# Side-chain changes in a minibinder against glycine cleavage system H protein

A binder for this site on the glycine cleavage system H protein of Chromohalobacter salexigens must cover exposed nonpolar side chains that lie among carboxylates and open stretches of backbone. Burying the nonpolar groups is favorable, but stripping water from their polar neighbors carries a cost. None of these binders has been made or assayed, and both the structures and the binding outcomes are computed.

Target sequence: MSHIPANLRYTDSHEWVLDNGDGTVTIGITDHAQEALGDVVFVELPETGRELDAGEEFGVIESVKAASDLYLPLSGEIIAVNESLEDAPETVNDNPYEDGWIIKLKLAEPEALESLLDATAYDALVSAEED

Starting binder sequence: SELEEEEREIRKEYVERISSILLTVVRIIRKRGVSDEEALRLFREAEELLEEFLEVVRGSRDPELTPKERHVIVAYRLIRDYMRSN

Computed backbone of the complex, before any changes:
């Protein structure tokens, strides 16, 4: 069973979102997503300064057996990228909710965070996908 | 020192080349399978470059691996093991 922290918001494409409390968020992939991918060997990360809409692809995570496109949960500007993942992409597997963060985003509309799944709703989604 | 800087640059070039080849191998084996002849040829090339790289590291003034250098070895092993198991 994958771990689903109660204090995060989630997407149906398996991104988690942490509200930093200042109009910015931190984004990564869930424990469920990293388990499904397997051992990550390569990441393709975006440049900071890009403004993107919710649902746009912003990066790619690759394991030996699978590639996962990353979709932006909410519209905003990419203000930070976890550059350590270039050197140590396995961090996504080892610590997906902390050191394995991928980007930080300045939200275009901070209230849009309320549209994302809470942990209970995400748990239901993951449970349905597993059979 | 200038010698250490040159050694680090040579090691960086190996790592970038090996990483590029391994990424190509991964994309090929995902699409065409582990027995694909191009994937096997590229994997052998990466293996030979990795052996050369490790000799350069052993001869370096600072033979400690950087995180990126360790990662390329881990990636190589993961791909090798996957190809052997499938």
């Amino acid at each position: 069973m994958s771990h689903i922290p109660a204090n995060l918001r989630y997407t149906d494409s398996h991104e988690w979102v942490l509200d930093n409390g200042d109009g910015t968020v931190t984004i990564g992939i869930t424990d469920h997503a990293q388990e499904a991918l397997g051992d990550v060997v390569f990441v393709e990360l975006p440049e900071t300064g890009r403004e993107l809409d919710a649902g746009e692809e912003f990066g790619v995570i690759e394991s030996v057996k699978a590639a996962s496109d990353l979709y932006l949960p909410l519209s905003g500007e990419i203000i930070a990228v976890n550059e350590s993942l270039e050197d140590a992409p396995e961090t996504v597997n080892d610590n997906p909710y902390e050191d394995g963060w991928i980007i930080k985003l300045k939200l275009a509309e901070p209230e849009a965070l309320e549209s994302l799944l809470d942990a209970t709703a995400y748990d239901a989604l993951v449970s349905a996908e597993e059979d | 020192s200038e010698l250490e800087e040159e050694e680090r640059e040579i090691r960086k070039e190996y790592v970038e080349r090996i990483s590029s080849i391994l990424l190509t191998v991964v994309r090929i084996i995902r699409k065409r399978g582990v027995s694909d002849e191009e994937a096997l040829r590229l994997f052998r090339e990466a293996e030979e470059l990795l052996e050369e790289f490790l000799e350069v590291v052993r001869g370096s003034r600072d033979p400690e691996l950087t995180p990126k250098e360790r990662h390329v070895i881990v990636a190589y092993r993961l791909i090798r093991d996957y190809m052997r198991s499938n």

The 86-residue binder meets the target through its first and third helices. Helix 1 faces target Phe42 and the segment from Glu62 to Ala67. Helix 3 runs from target Asp87, Pro89 and Glu90 across Val41 to Val64 and Lys65.

## 1. H71V

The change H71V, in helix 3, is predicted to impair binding. Binder His71 lies against target Val41 and Pro89 and hydrogen-bonds to the Val41 backbone and to Glu90. Valine touches target Asp87 and Pro89, but its side chain cannot form hydrogen bonds. That loss probably outweighs the packing gained elsewhere, and the starting design is kept.

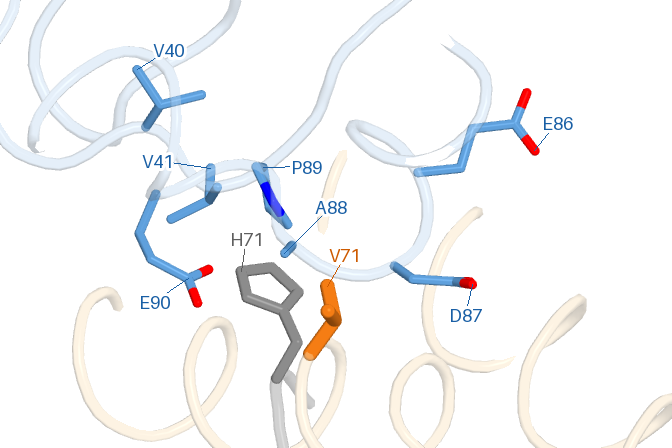
H71V near target Val41, Pro89 and Glu90, with the old side chain gray, the new one orange and target residues blue. Each close-up shows one of several predicted models, with close polar atoms joined by dashes; a bond that most other predictions lack is treated as absent in the text.

## 2. R30A+P67V+I79E

Predicted affinity falls sharply with R30A+P67V+I79E. In the starting design, Arg30 of helix 1 forms a salt bridge with target Glu62, hydrogen-bonds to the Val64 backbone and lies along Val64 to Ala67. On helix 3, Pro67 grazes target Asp87 and Ile79 covers target Val64. The variant cannot be placed reliably on the target. Truncating the arginine and putting a charge beside a valine are both plausible causes.

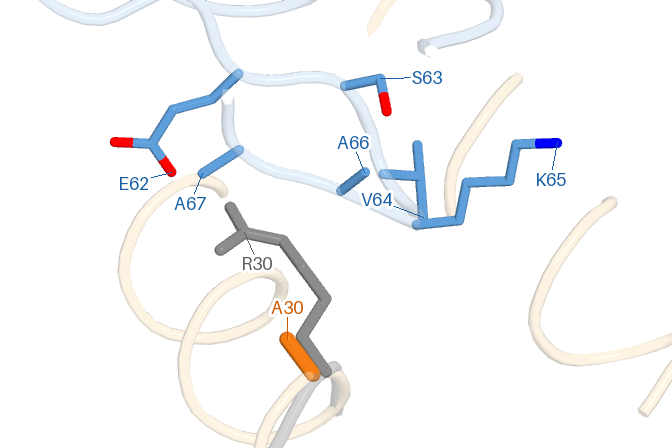
R30A beside target Glu62 to Ala67, with the variant laid onto the earlier design's pose.

## 3. L23Y+H71R+Y82F

The variant L23Y+H71R+Y82F is expected to be a much weaker binder. Binder Tyr23 keeps the leucine's contact with target Phe42 and adds a hydrogen bond to Glu62, while binder Phe82 meets target Val64 and Lys65 as the tyrosine does. Binder Arg71 gives up target Val41 and Glu90 and bonds to the Glu86 backbone instead. The lost contacts point toward position 71, although its effect is not isolated.

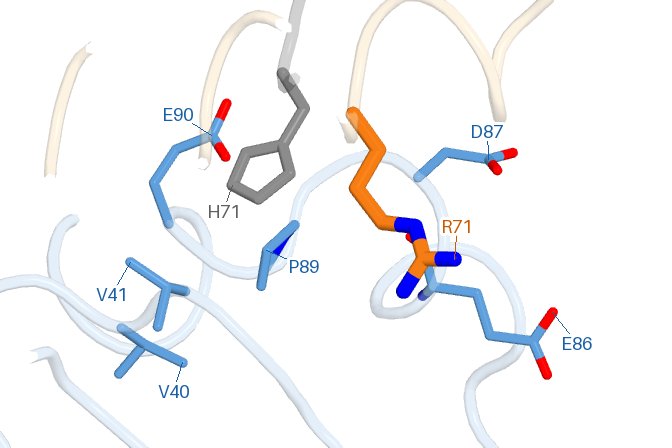
H71R with target Val41, Glu86, Asp87, Pro89 and Glu90.

## 4. R30F+R41E+H71Q

With R30F+R41E+H71Q, predicted binding is far weaker. Binder Phe30 rests on target Lys65 and Ala66 without any of the arginine's polar bonds, and binder Val26 and Ile79 come away from target Val64. Binder Gln71 preserves the bond to the target Val41 backbone but not the one to Glu90. Binder position 41, in helix 2, has no lasting contact in either form. A loosened hold around target Val64 is a likely contributor.

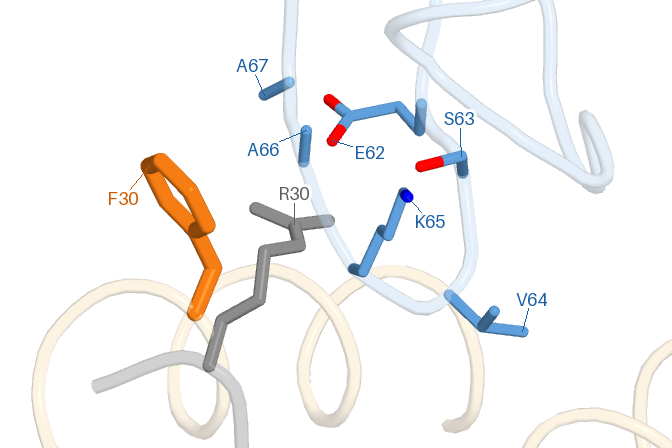
R30F alongside target Glu62, Val64, Lys65 and Ala66.

## 5. R30M

On its own, R30M is expected to hurt binding severely. Methionine is long and flexible like arginine, but offers neither a charge for target Glu62 nor a hydrogen-bond donor for the Val64 backbone. No dependable bound arrangement emerges, which suggests that nonpolar bulk alone is insufficient here.

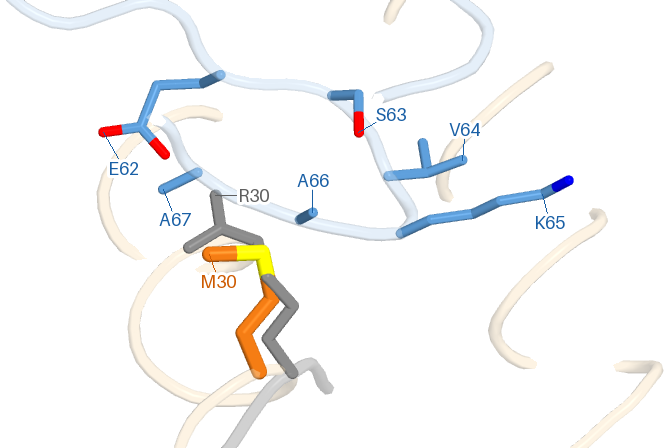
R30M next to the target segment from Glu62 to Ala67.

## 6. L23M+R30Q+H71R

Combining L23M+R30Q+H71R is predicted to impair binding greatly. The changes replace the binder residues that meet target Phe42, the segment around Val64, and the Val41 backbone. Glutamine can donate hydrogen bonds but cannot reproduce the salt bridge to target Glu62. The modelled complex is too uncertain to show which contacts survive, and the starting design remains the best design so far.

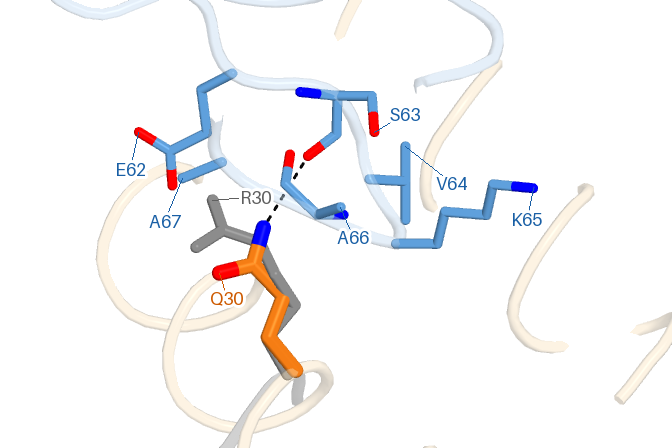
R30Q with target Glu62, Ser63, Val64 and their neighbors.

## 7. V74R

Predicted affinity rises with V74R, in helix 3. Binder Val74 makes no persistent contact, whereas arginine reaches the backbone of target Val40 with a hydrogen bond and lies against Glu90 in a salt bridge. Binder His71 gives up its own bond to that glutamate and gains contact with target Asp87. The long side chain and its guanidinium group apparently tie together separate parts of the target surface. V74R is carried forward.

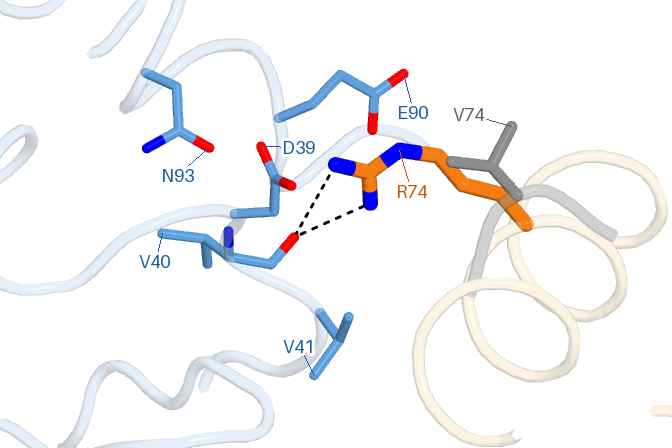
V74R among target Asp39, Val40, Val41, Glu90 and Asn93.

## 8. V26I

The change V26I, in helix 1, leaves predicted binding about the same. Isoleucine retains the valine's contact with target Val64 and, being one carbon larger, also reaches Phe42. The added nonpolar contact brings no evident benefit, so the binder keeps Val26.

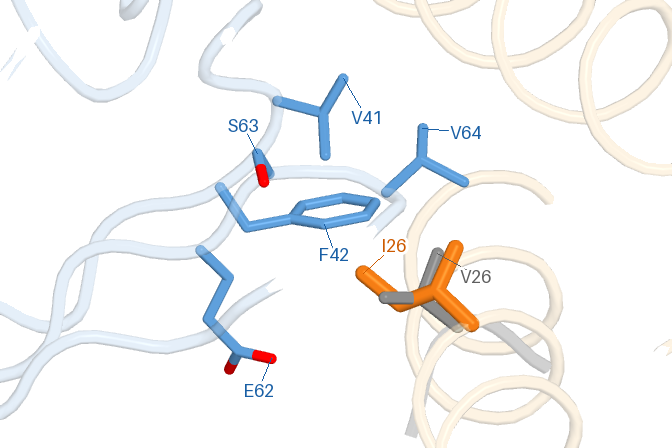
V26I near target Phe42 and Val64.

## 9. V26I+I29V+R30H

Predicted affinity is essentially unchanged by V26I+I29V+R30H. In the best design so far, Arg30 pairs with target Glu62 and bonds to the backbone of Ser63 and Val64. Histidine loses the salt bridge, keeps those backbone bonds and adds another to target Ala66. Binder Ile26 stays on target Val64, while shortening Ile29 removes a marginal contact there. Backbone bonding may offset the lost ion pair, but none of these changes is adopted here.

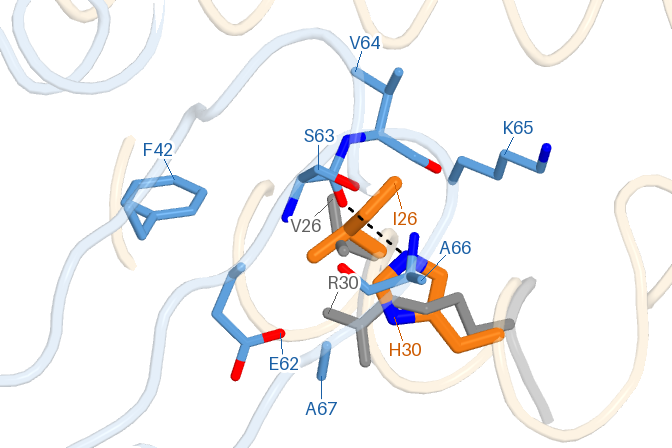
R30H and V26I with target Phe42 and Glu62 to Ala67.

## 10. R74E+A75L+L78K

The helix 3 changes R74E+A75L+L78K are expected to give a far weaker binder. Binder Glu74 loses the arginine's links to target Val40 and Glu90, and may be repelled by the latter. Binder Leu75 still touches target Val41, but binder Lys78 retains only target Asp39. Binder His71 also leaves target Val41, and binder Arg30 loses its bond to the target Val64 backbone. Charge reversal and crowding at position 75 could both contribute.

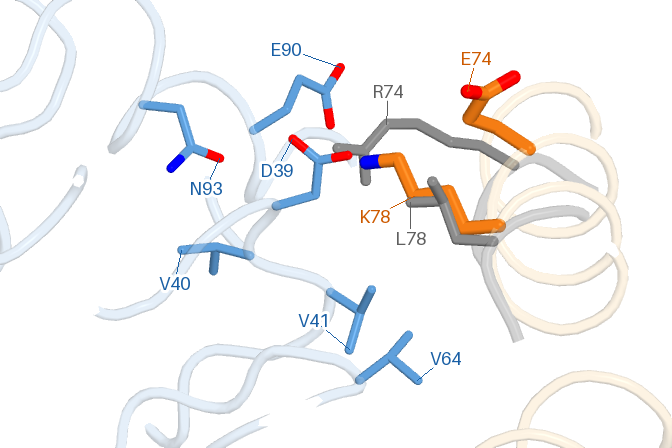
L78K and R74E facing target Asp39, Val40, Val41 and Glu90.

## 11. E4M+V15A+R30H

Together, E4M+V15A+R30H are predicted to improve binding. Binder His30 again exchanges the salt bridge for more extensive backbone bonding, to target Ser63, Val64 and Ala66. Binder Leu22 and His71 now touch target Phe42, and binder Leu23 reaches target Glu62, although His71 leaves target Val41 and binder Val26 leaves target Val64.

Positions 4 and 15 of helix 1 have no stable target contact before or after. Because R30H also appears in the neutral variant 9, the gain cannot be assigned to histidine alone, and the contacts do not reveal what the other changes contribute. All three join V74R in the best design so far.

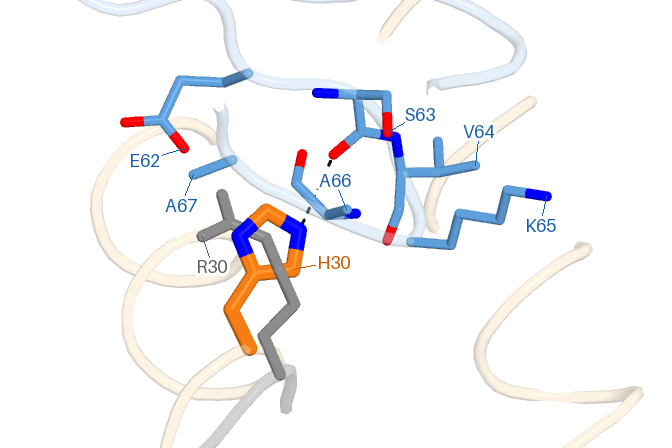
R30H beside target Ser63, Val64, Lys65, Ala66 and Ala67.

## 12. I29V+H30R+H71T

Predicted binding is much weaker with I29V+H30R+H71T. The restored Arg30 pairs with target Glu62 but makes no backbone bonds, and binder Val29 loses a faint contact with target Val64. Binder Thr71 bonds to the target Asp87 backbone and no longer meets Phe42. Binder Leu22 also leaves that ring, and binder Arg27 loses a salt bridge to target Glu44. Since Arg30 and Val29 are each tolerated earlier, threonine or the combination may be responsible.

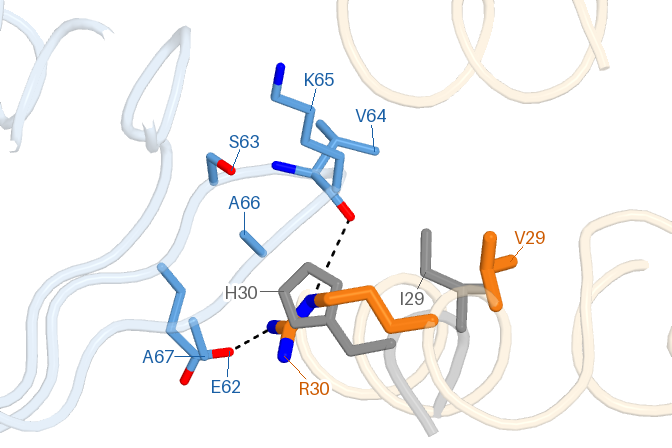
H30R and I29V along target Glu62 to Ala67.

## 13. H30W

A large fall in predicted affinity follows H30W. Tryptophan keeps the hydrogen bonds to the backbone of target Ser63 and Val64 and adds contact with Glu62, but loses the bond to Ala66. Binder His71 also slips off target Phe42. The bulky indole may fit this stretch of backbone less well than the compact imidazole.

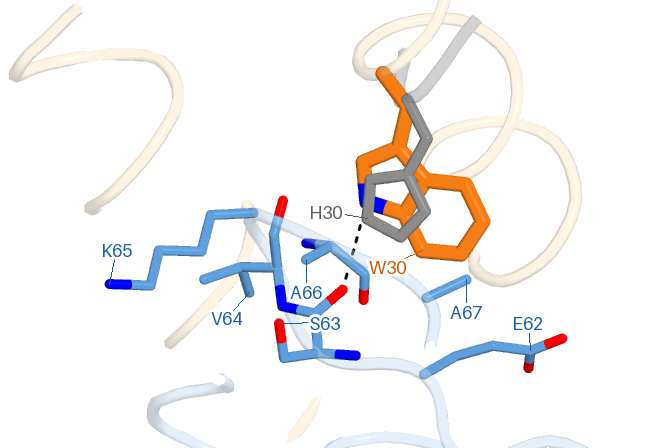
H30W with target Glu62, Ser63, Val64 and Ala66.

## 14. S19G+L23G+R27W

The helix 1 changes S19G+L23G+R27W are expected to hurt considerably. Position 19 only brushes target Phe42 either way, but Gly23 forfeits most of the leucine's packing against target Phe42 and Glu62. Binder Trp27 replaces salt bridges to target Glu44 and Glu62 with a glancing contact, and binder Leu22 loses target Phe42. Glycines may also destabilize the helix, so several causes are possible.

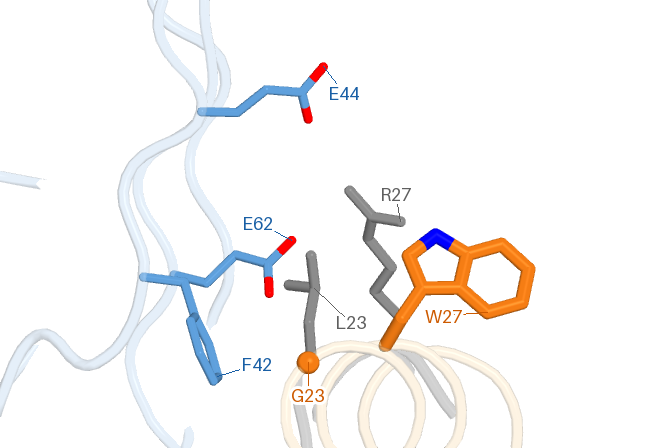
L23G and R27W opposite target Phe42, Glu44 and Glu62.

## 15. H30Y

The H30Y variant is expected to be a weaker binder. Tyrosine bonds to the backbone of target Ser63 and Ala66 and touches Glu62, but misses the bond to Val64. Like tryptophan, this larger ring reproduces only part of the histidine's bonding pattern, which may explain the decline.

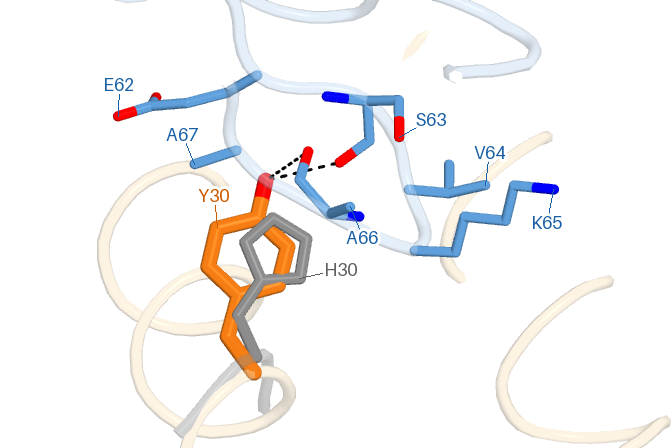
H30Y near target Ser63, Val64 and Ala66.

## 16. R74K

Predicted affinity falls with R74K. Lysine preserves the positive charge but scarcely reaches target Glu90, and both the salt bridge and the Val40 backbone bond disappear. Binder His71 loses target Phe42 as well. Charge alone seems insufficient without arginine's reach and its broad array of donors.

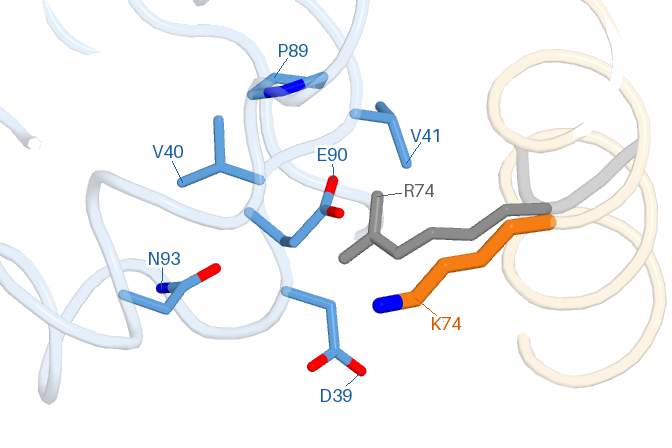
R74K with target Val40, Pro89, Glu90 and Asn93.

## 17. R74E+A75L+I79F

The set R74E+A75L+I79F is predicted to impair binding severely. It replaces the arginine that links target Val40 and Glu90 with an acid, enlarges the alanine against target Val41, and puts a ring where binder Ile79 skims target Val64. The binder's position is unresolved, so repulsion and crowding remain conjectures.

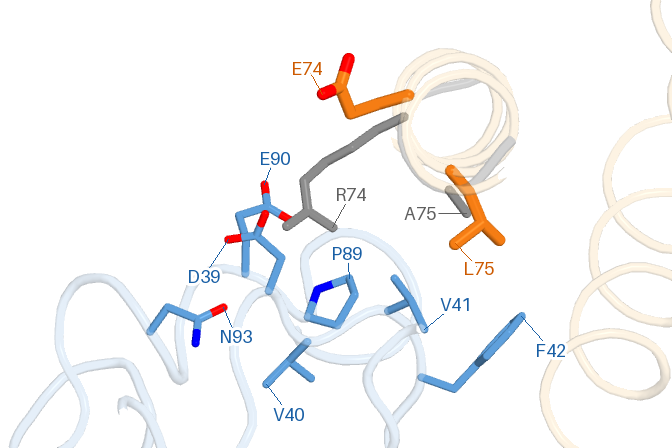
R74E and A75L beside target Val40, Val41, Phe42 and Glu90.

## 18. R74I

With R74I, predicted binding is weaker. Like the original valine, isoleucine makes no sustained contact, leaving target Val40 and Glu90 without the arginine's bonds. Binder His71 regains its bond to the target Val41 backbone while losing Phe42, which apparently does not compensate.

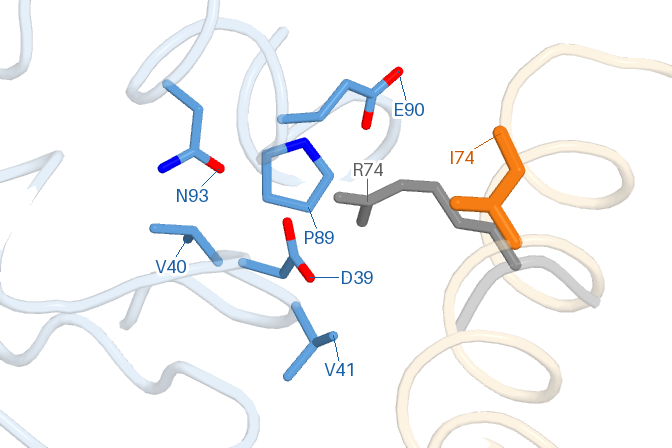
R74I near target Asp39, Val40, Val41 and Glu90.

## The final design and what the target favors

The best design overall is variant 11, which carries E4M+V15A+R30H+V74R. It is expected to be a much stronger binder than the starting design, and its interface is modelled with confidence.

Final binder sequence: SELMEEEREIRKEYAERISSILLTVVRIIHKRGVSDEEALRLFREAEELLEEFLEVVRGSRDPELTPKERHVIRAYRLIRDYMRSN

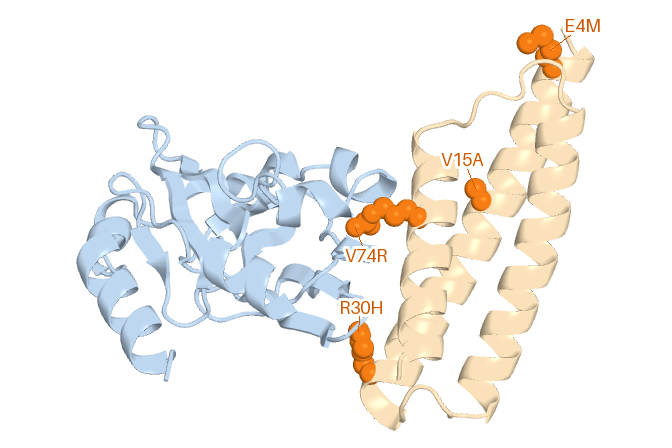
The final complex, with the target pale blue, the binder pale orange and the side chains that differ from the start as orange spheres.

The predictions favor side chains that hydrogen-bond to the target backbone on either side of a nonpolar center. At binder position 30, histidine follows the backbone of target Ser63, Val64 and Ala66, and arginine is a workable alternative. Methionine, tryptophan and tyrosine are each predicted to weaken binding there. At position 74, arginine is preferred, apparently because it spans target Val40 and Glu90, which lysine, valine and isoleucine do not. Position 71 is best left as histidine, next to target Phe42, Asp87 and Pro89. Every variant that replaces it has lower predicted affinity, although only valine is examined alone.

In the center, binder Leu22 and Leu23 cover target Phe42, binder Ala75 and Leu78 cover target Val41, and binder Tyr82 lies on target Val64 and Lys65. At the edges, binder Arg27 pairs with target Glu44 and Glu62, and binder Lys68 rests against target Asp87. Evidence from combined changes is less direct, but it favors keeping this packing and these charges, and avoiding glycine in helix 1, tryptophan at position 27, acids at positions 74 and 79, and added bulk at position 75.